# Designing a nanobody against the toxin RelE

The target was the bacterial addiction module toxin RelE.

Target sequence: MPRFKKRGLEFLGSSLKDLKALPMKVKRQVGFDLDMVQGGEVPTSAKKMKGISGVVELIELYNKDTYRAVYVTNIGDLVYVLHCFKKKSKSGIKTPKEDIDLIRQRLRLARELSKKKETTP

Starting nanobody, numbered sequentially along the chain: EVQLVESGGGVVQPGGSLRLSCAASGSIDFVARMAWYRQAPGKQRELVALINYAGRTYSADSVKGRFTISRVNAKDTVYLQMNSLRPEDTALYYCYMKIKSGRTYKDYWGQGTLVTVSS

Computed backbone of the complex, before any changes:
């Protein structure tokens, strides 16, 4: 199988800080998965984000809690990490509206940044 | 169950063009990779072109510059535009998709579509 050059990884807003605040085992697994994404692959933890076209979430389970790292890769030459967060097990069903709104906001930012990089090689 | 349906094969003169298409049907999560392989009589199946989820492409040296792979993720469909066809391109062309199923991957193959290039 052919190998592709890895794309760069850009963390938007506080997403890197939020990732670093997650449990060590979750951070390590997310890091491994993002490395796969940089190579153009789809990790087995990946799920399409409902209601937001083109956005993918990495879902990690640890100690009965669910952790999410949300990214987009079909915009330019970078993988943009939009948001990292814990989904509380007791609320249990849907991503909170504030996380959804933040992801949509940062998706718009990623698209804008990608256009700027197109004009400045 | 996922099924791949190929179309677009046929008989064409040298220098001609064909466009192959392949759509996945069924309940699809991610199509992580899409590719076209071909197998000529008496030869091993070989990779012709590949496109990953991010849209990065590869083409074998024997077809580079003549064949272009593309995908439409919303339709789970892959295409192969074949230009400047040569007799040595004659083969059964297979669609391949690597599809995520839960936390694992499954490989799917089409039944093949025949391309014949003859003068």

All structures and outcomes here were computed by prediction, and none was confirmed by experiment.

1. Y53D, in CDR2, ranked far worse than the starting design, the first reference. The binder's Tyr53 had rested against RelE's Val42 and Thr73, and with aspartate the complex could not be modelled reliably. A short, charged side chain was probably a poor substitute for a ring covering nonpolar surface.

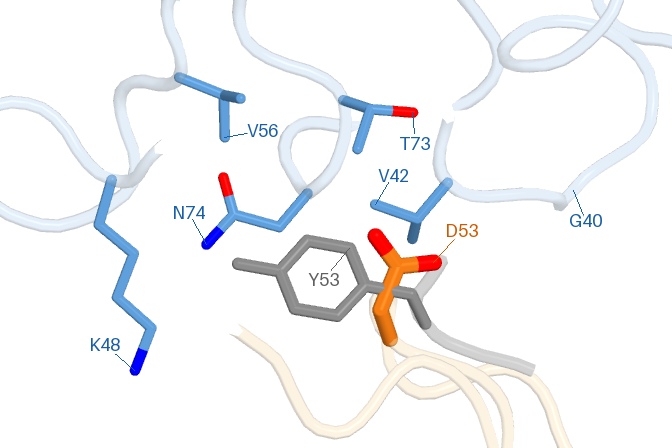
Y53D, with the old side chain gray, the new one orange and target residues, including Val42 and Thr73, blue. Here and below, any dashes link polar atoms that lie close in one sampled model; the description keeps to bonds found in a majority of the models.

2. Y53L, R56E and Y58D together also ranked far worse, leaving no dependable model. Besides Tyr53, this removed the binder's Tyr58 ring from the target's Pro2 and Phe4, and its Arg56 from Phe4 and the Lys5 backbone. Losing so much CDR2 packing was a plausible cause, though no single edit could be blamed.

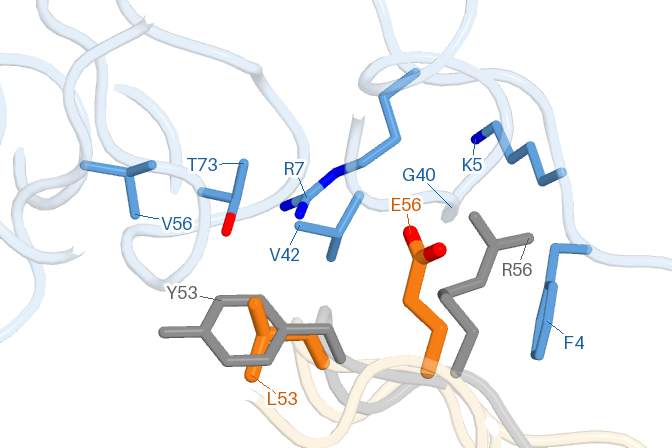
R56E and Y53L with target Phe4, Lys5, Arg7, Val42 and Thr73.

3. With F30Y in CDR1, the variant ranked worse. The binder's Phe30 had nestled among RelE's Val42, Ala46, Lys47, Lys48 and Val56. Tyrosine gained a hydrogen bond to the Lys48 backbone but packed against only Val42 and Lys48, suggesting that the hydroxyl kept the ring from settling into this largely nonpolar site.

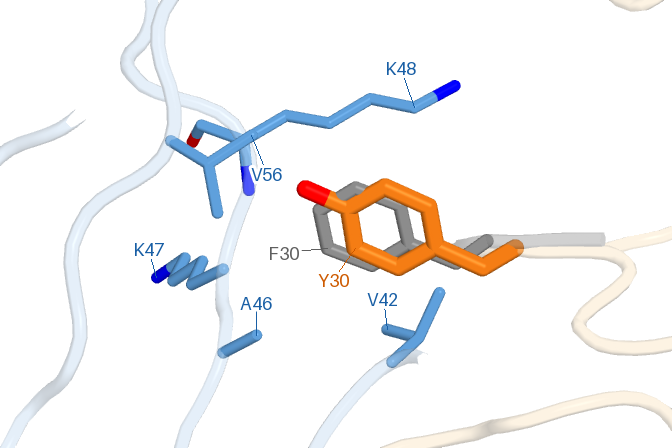
F30Y among target Val42, Ala46, Lys47, Lys48 and Val56.

4. A54G in CDR2, with R103K and Y105D in CDR3, ranked worse. The binder's Gly54 made a backbone hydrogen bond to target Arg7, but CDR3 loosened. Lys103 lost the arginine's contacts with RelE's Ser45 and the Ile59 backbone, while Asp105 gave up the tyrosine's packing on Thr44 and its hydrogen bonds to the Val42 and Thr44 backbone. Those losses probably outweighed the gain.

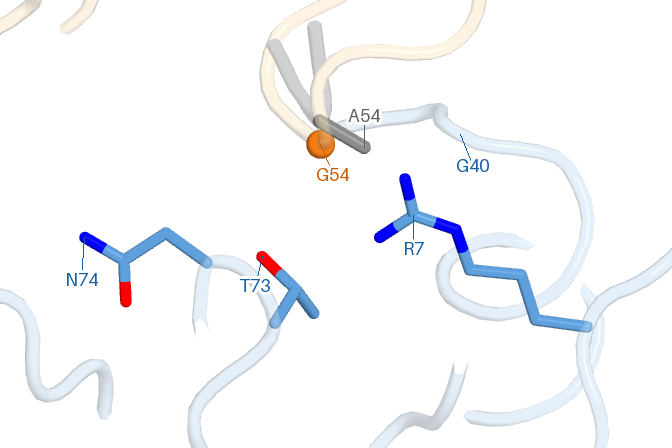
A54G near target Arg7, Gly40, Thr73 and Asn74.

5. F30I ranked better and became the reference. Isoleucine kept this CDR1 position's contacts with RelE's Val42, Ala46, Lys47 and Lys48, while target Val56 now met the binder's Tyr53 instead. The binder's Asp29 lost a backbone hydrogen bond to target Lys48, but its framework Asp76 formed a salt bridge with that lysine. A compact, branched hydrophobe seemed to let its neighbours seat better than either ring had.

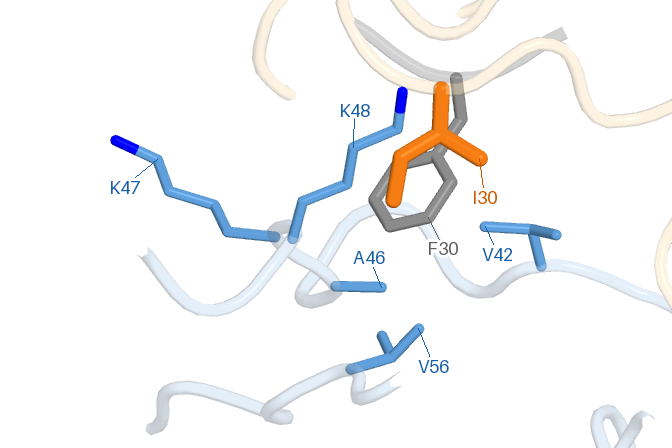
F30I among target Val42, Ala46, Lys47, Lys48 and Val56.

6. Y58F ranked about the same, and the reference stood. Either CDR2 ring lay against RelE's Pro2 and Phe4, so the hydroxyl appeared to add little.

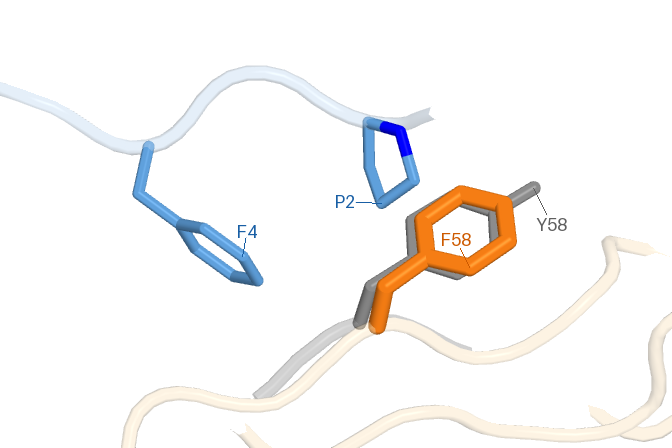
Y58F beside target Pro2 and Phe4.

7. The combination of D29L and R33I in CDR1 with L50W in CDR2 ranked far worse, and no trustworthy complex emerged. The binder's Asp29 had only grazed RelE's Lys48, but Arg33 had touched Met1 and paired with Glu41, and Leu50 had fitted against Pro2 and Phe4. Tryptophan may have crowded the target's N-terminus, although it was never tested alone.

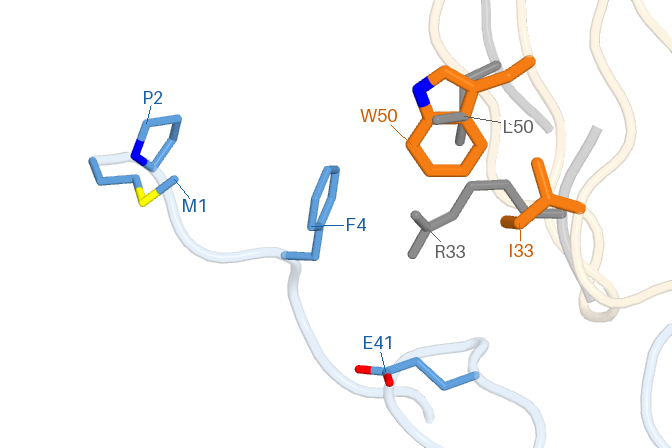
L50W and R33I with target Met1, Pro2, Phe4 and Glu41.

8. R56E, Y58E and Y105E ranked far worse as a set. In the binder, Glu56 formed a salt bridge with RelE's Arg7, and Glu58 still reached Pro2 and Phe4. Glu105, however, lost the tyrosine's packing on target Thr44 and its hydrogen bond to the Val42 backbone. Charged groups were probably poor replacements for the tyrosine rings.

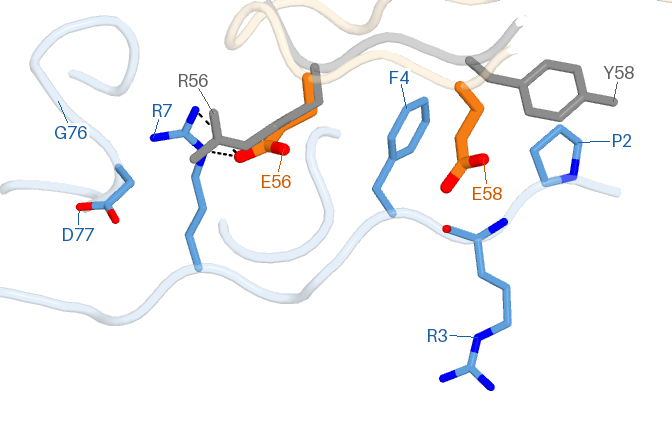
R56E and Y58E near target Pro2, Phe4, Arg7 and Asp77.

9. On its own, R56E ranked worse. The binder's Arg56 had sat close to the like-charged Arg7 of RelE, but had also formed a salt bridge with target Asp77. Glutamate stayed against target Phe4 and paired with Arg7 instead, an exchange of partners that apparently did not pay in this setting.

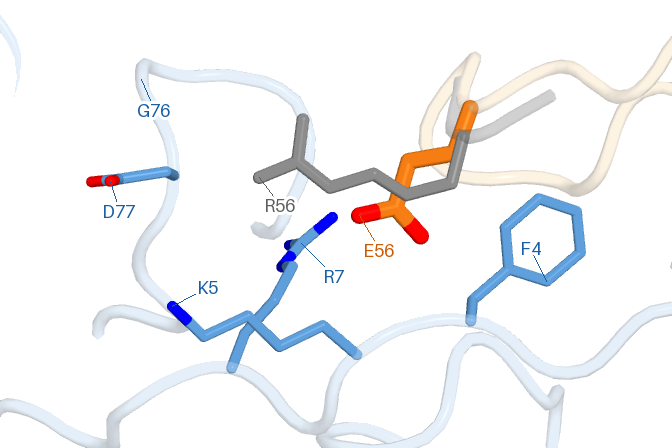
R56E with target Phe4, Arg7 and Asp77.

10. Combined with R33Y and A54S, R56E ranked better, and all three edits were carried forward. The binder's Tyr33 kept the contact with RelE's Met1 but gave up the salt bridge to Glu41. Ser54 lay against target Arg7 and made a backbone hydrogen bond with it, whereas alanine had touched Thr73, and Glu56 again paired with Arg7. Since R56E alone had hurt, the gain depended on one or both companions, perhaps because serine and glutamate engaged Arg7 together.

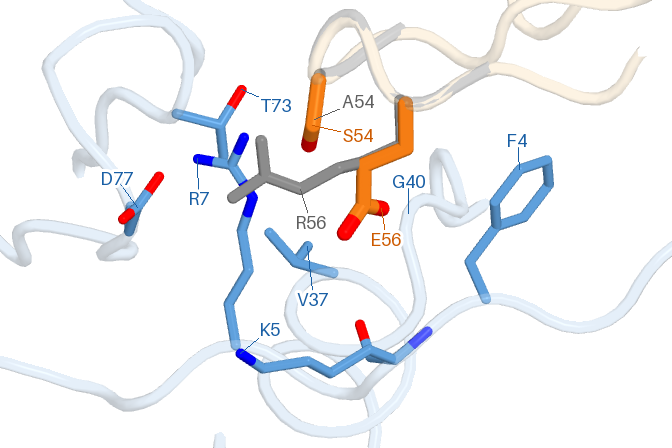
R56E and A54S near target Phe4, Arg7, Thr73 and Asp77.

11. Y58F left the ranking essentially unchanged against the new reference and was not kept. Both rings touched RelE's Pro2, again suggesting that the hydroxyl was dispensable.

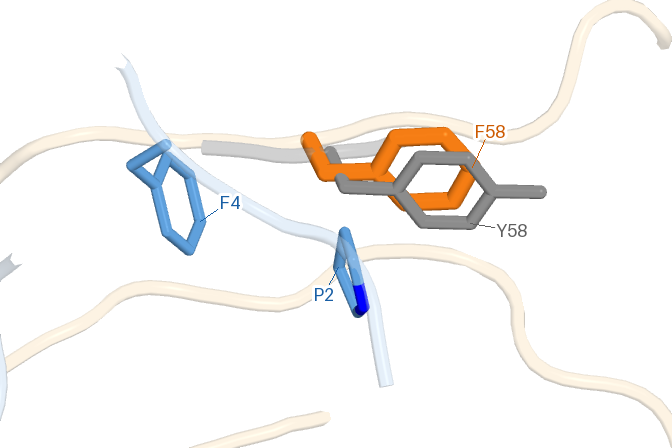
Y58F beside target Pro2 and Phe4.

12. The variant carrying D29S, Y53V and Y105W ranked far worse, with no reliable placement on RelE. The binder's Asp29 had been peripheral, but Tyr53 had covered target Val42 and Val56, and Tyr105 had hydrogen-bonded to the Val42 and Thr44 backbone. Valine may have been too short, or tryptophan unable to reproduce those bonds.

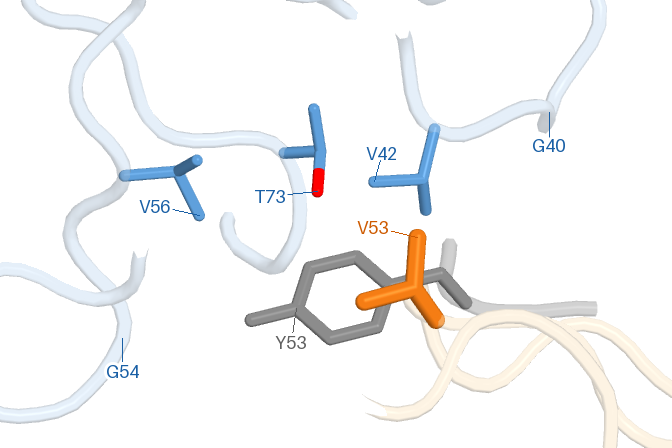
Y53V near target Val42, Val56 and Thr73.

13. N52L, in CDR2, ranked worse. Leucine met RelE's Phe4 and Gly40 just as asparagine had. Elsewhere, the binder's Leu47 reached target Pro2, while its Ser54 no longer packed against target Arg7. The contacts did not clearly explain the decline.

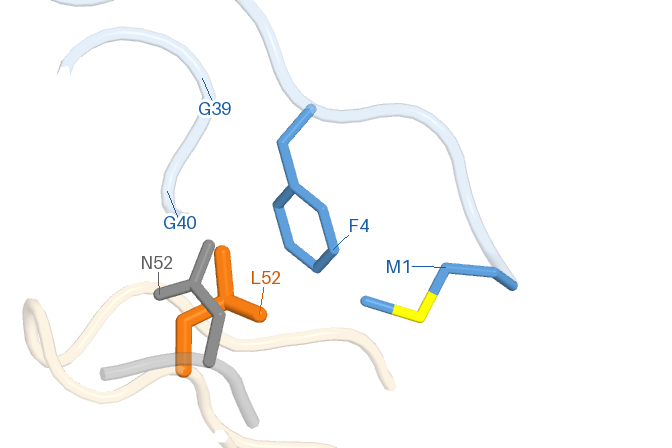
N52L beside target Phe4 and Gly40.

14. Y58F, together with K100T and G102D in CDR3, ranked better and gave the next reference. The binder's Phe58 stayed on RelE's Pro2. Thr100 lost the lysine's packing and hydrogen bonds at target Thr44 and Ala46, and Asp102 made no lasting contact. The gains lay elsewhere: binder Asp29 met target Lys47, Ile30 reached Val56, and framework Asn73 made a backbone hydrogen bond with Lys48. As Y58F alone had been neutral, the CDR3 edits may have let the binder settle closer to that target strand.

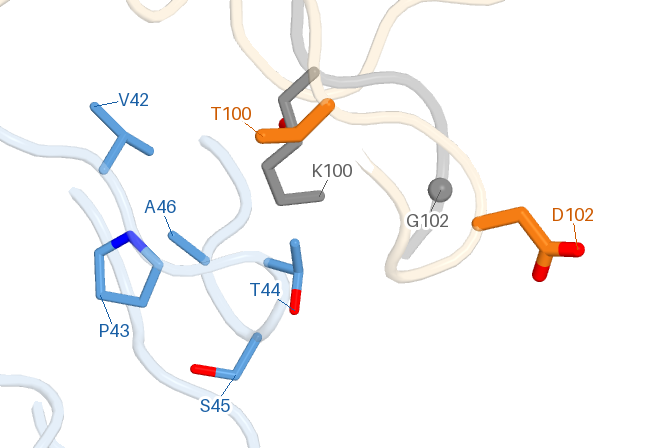
K100T and G102D near target Val42, Thr44 and Ala46.

15. Y53F, S54L and R103S ranked far worse. The binder's Phe53 kept RelE's Val42 but lost Val56. Leu54 traded serine's hydrogen bond to target Thr73 for packing against Arg7, Gly40 and Thr73, and Ser103 lost the hydrogen bond to the Ile59 backbone. Binder Ile30 and Asn73 also lost their new contacts, so the damage seemed to spread beyond the edited sites.

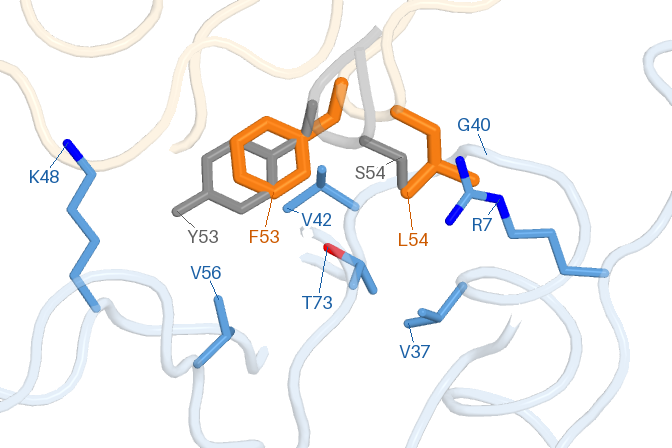
Y53F and S54L with target Arg7, Gly40, Val42, Val56 and Thr73.

16. S101R made no appreciable difference to the ranking and was not adopted. Neither side chain at this CDR3 position held a contact with RelE, which probably explained the tolerance.

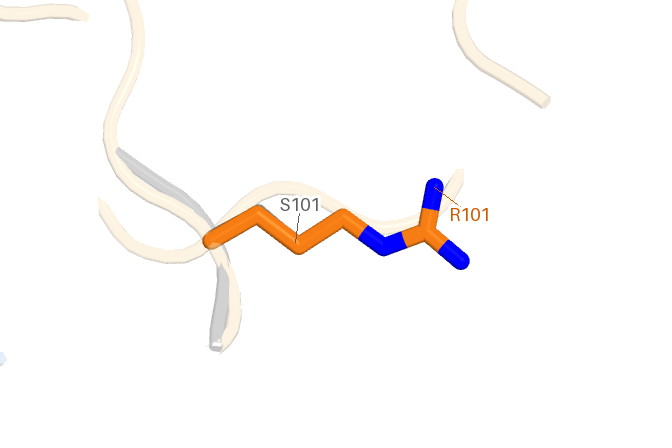
S101R, with no target residue close enough to be drawn.

17. Y33L, E56D and T100S ranked level with the reference, which was retained. The binder's Leu33 still touched RelE's Met1, Asp56 preserved the Phe4 contact and the Arg7 salt bridge, and Ser100 only brushed Thr44. The smaller side chains appeared to do much the same jobs.

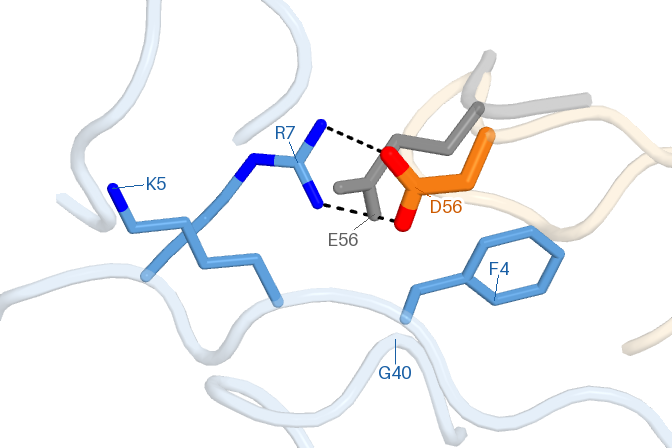
E56D with target Phe4 and Arg7.

The best design overall was variant 14, which carried F30I, R33Y, A54S, R56E, Y58F, K100T and G102D. It ranked far better than the start, and its interface was predicted with confidence.

Final sequence: EVQLVESGGGVVQPGGSLRLSCAASGSIDIVAYMAWYRQAPGKQRELVALINYSGETFSADSVKGRFTISRVNAKDTVYLQMNSLRPEDTALYYCYMKITSDRTYKDYWGQGTLVTVSS

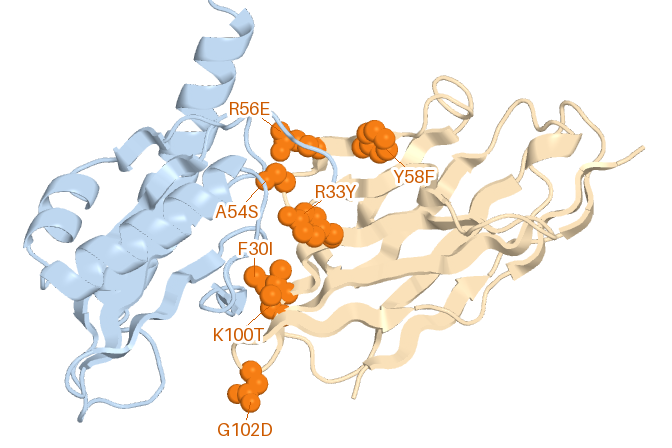
The whole final complex, with the target pale blue, the binder pale orange and side chains that differ from the start as orange spheres.

The predictions favored nonpolar cover for RelE's Val42 and Val56, supplied by a branched isoleucine at binder position 30 and tyrosine at 53. Beside this patch, target Lys48 was held by the framework's Asn73 and Asp76. RelE's N-terminal Met1, Pro2 and Phe4 were served by tyrosine or leucine at binder position 33, Leu50, Asn52, and tyrosine or phenylalanine at 58. An acid at binder position 56 paired with target Arg7, but helped only in a design that also carried Tyr33 and Ser54, the serine ultimately bonding to target Thr73. In CDR3, the favored designs kept Arg103 and Tyr105 for hydrogen bonds to the target backbone at Ile59 and Val42, whereas position 100 could be small and 101 tolerated arginine.

The clearest edits to avoid, each disfavored on its own, were aspartate at binder position 53, tyrosine at 30, leucine at 52, and glutamate at 56 without its companions. Every variant that replaced Leu50, Tyr53, Arg103 or Tyr105, or put an acid at 58, also ranked worse, though most carried several edits, so the blame could not be pinned to one residue.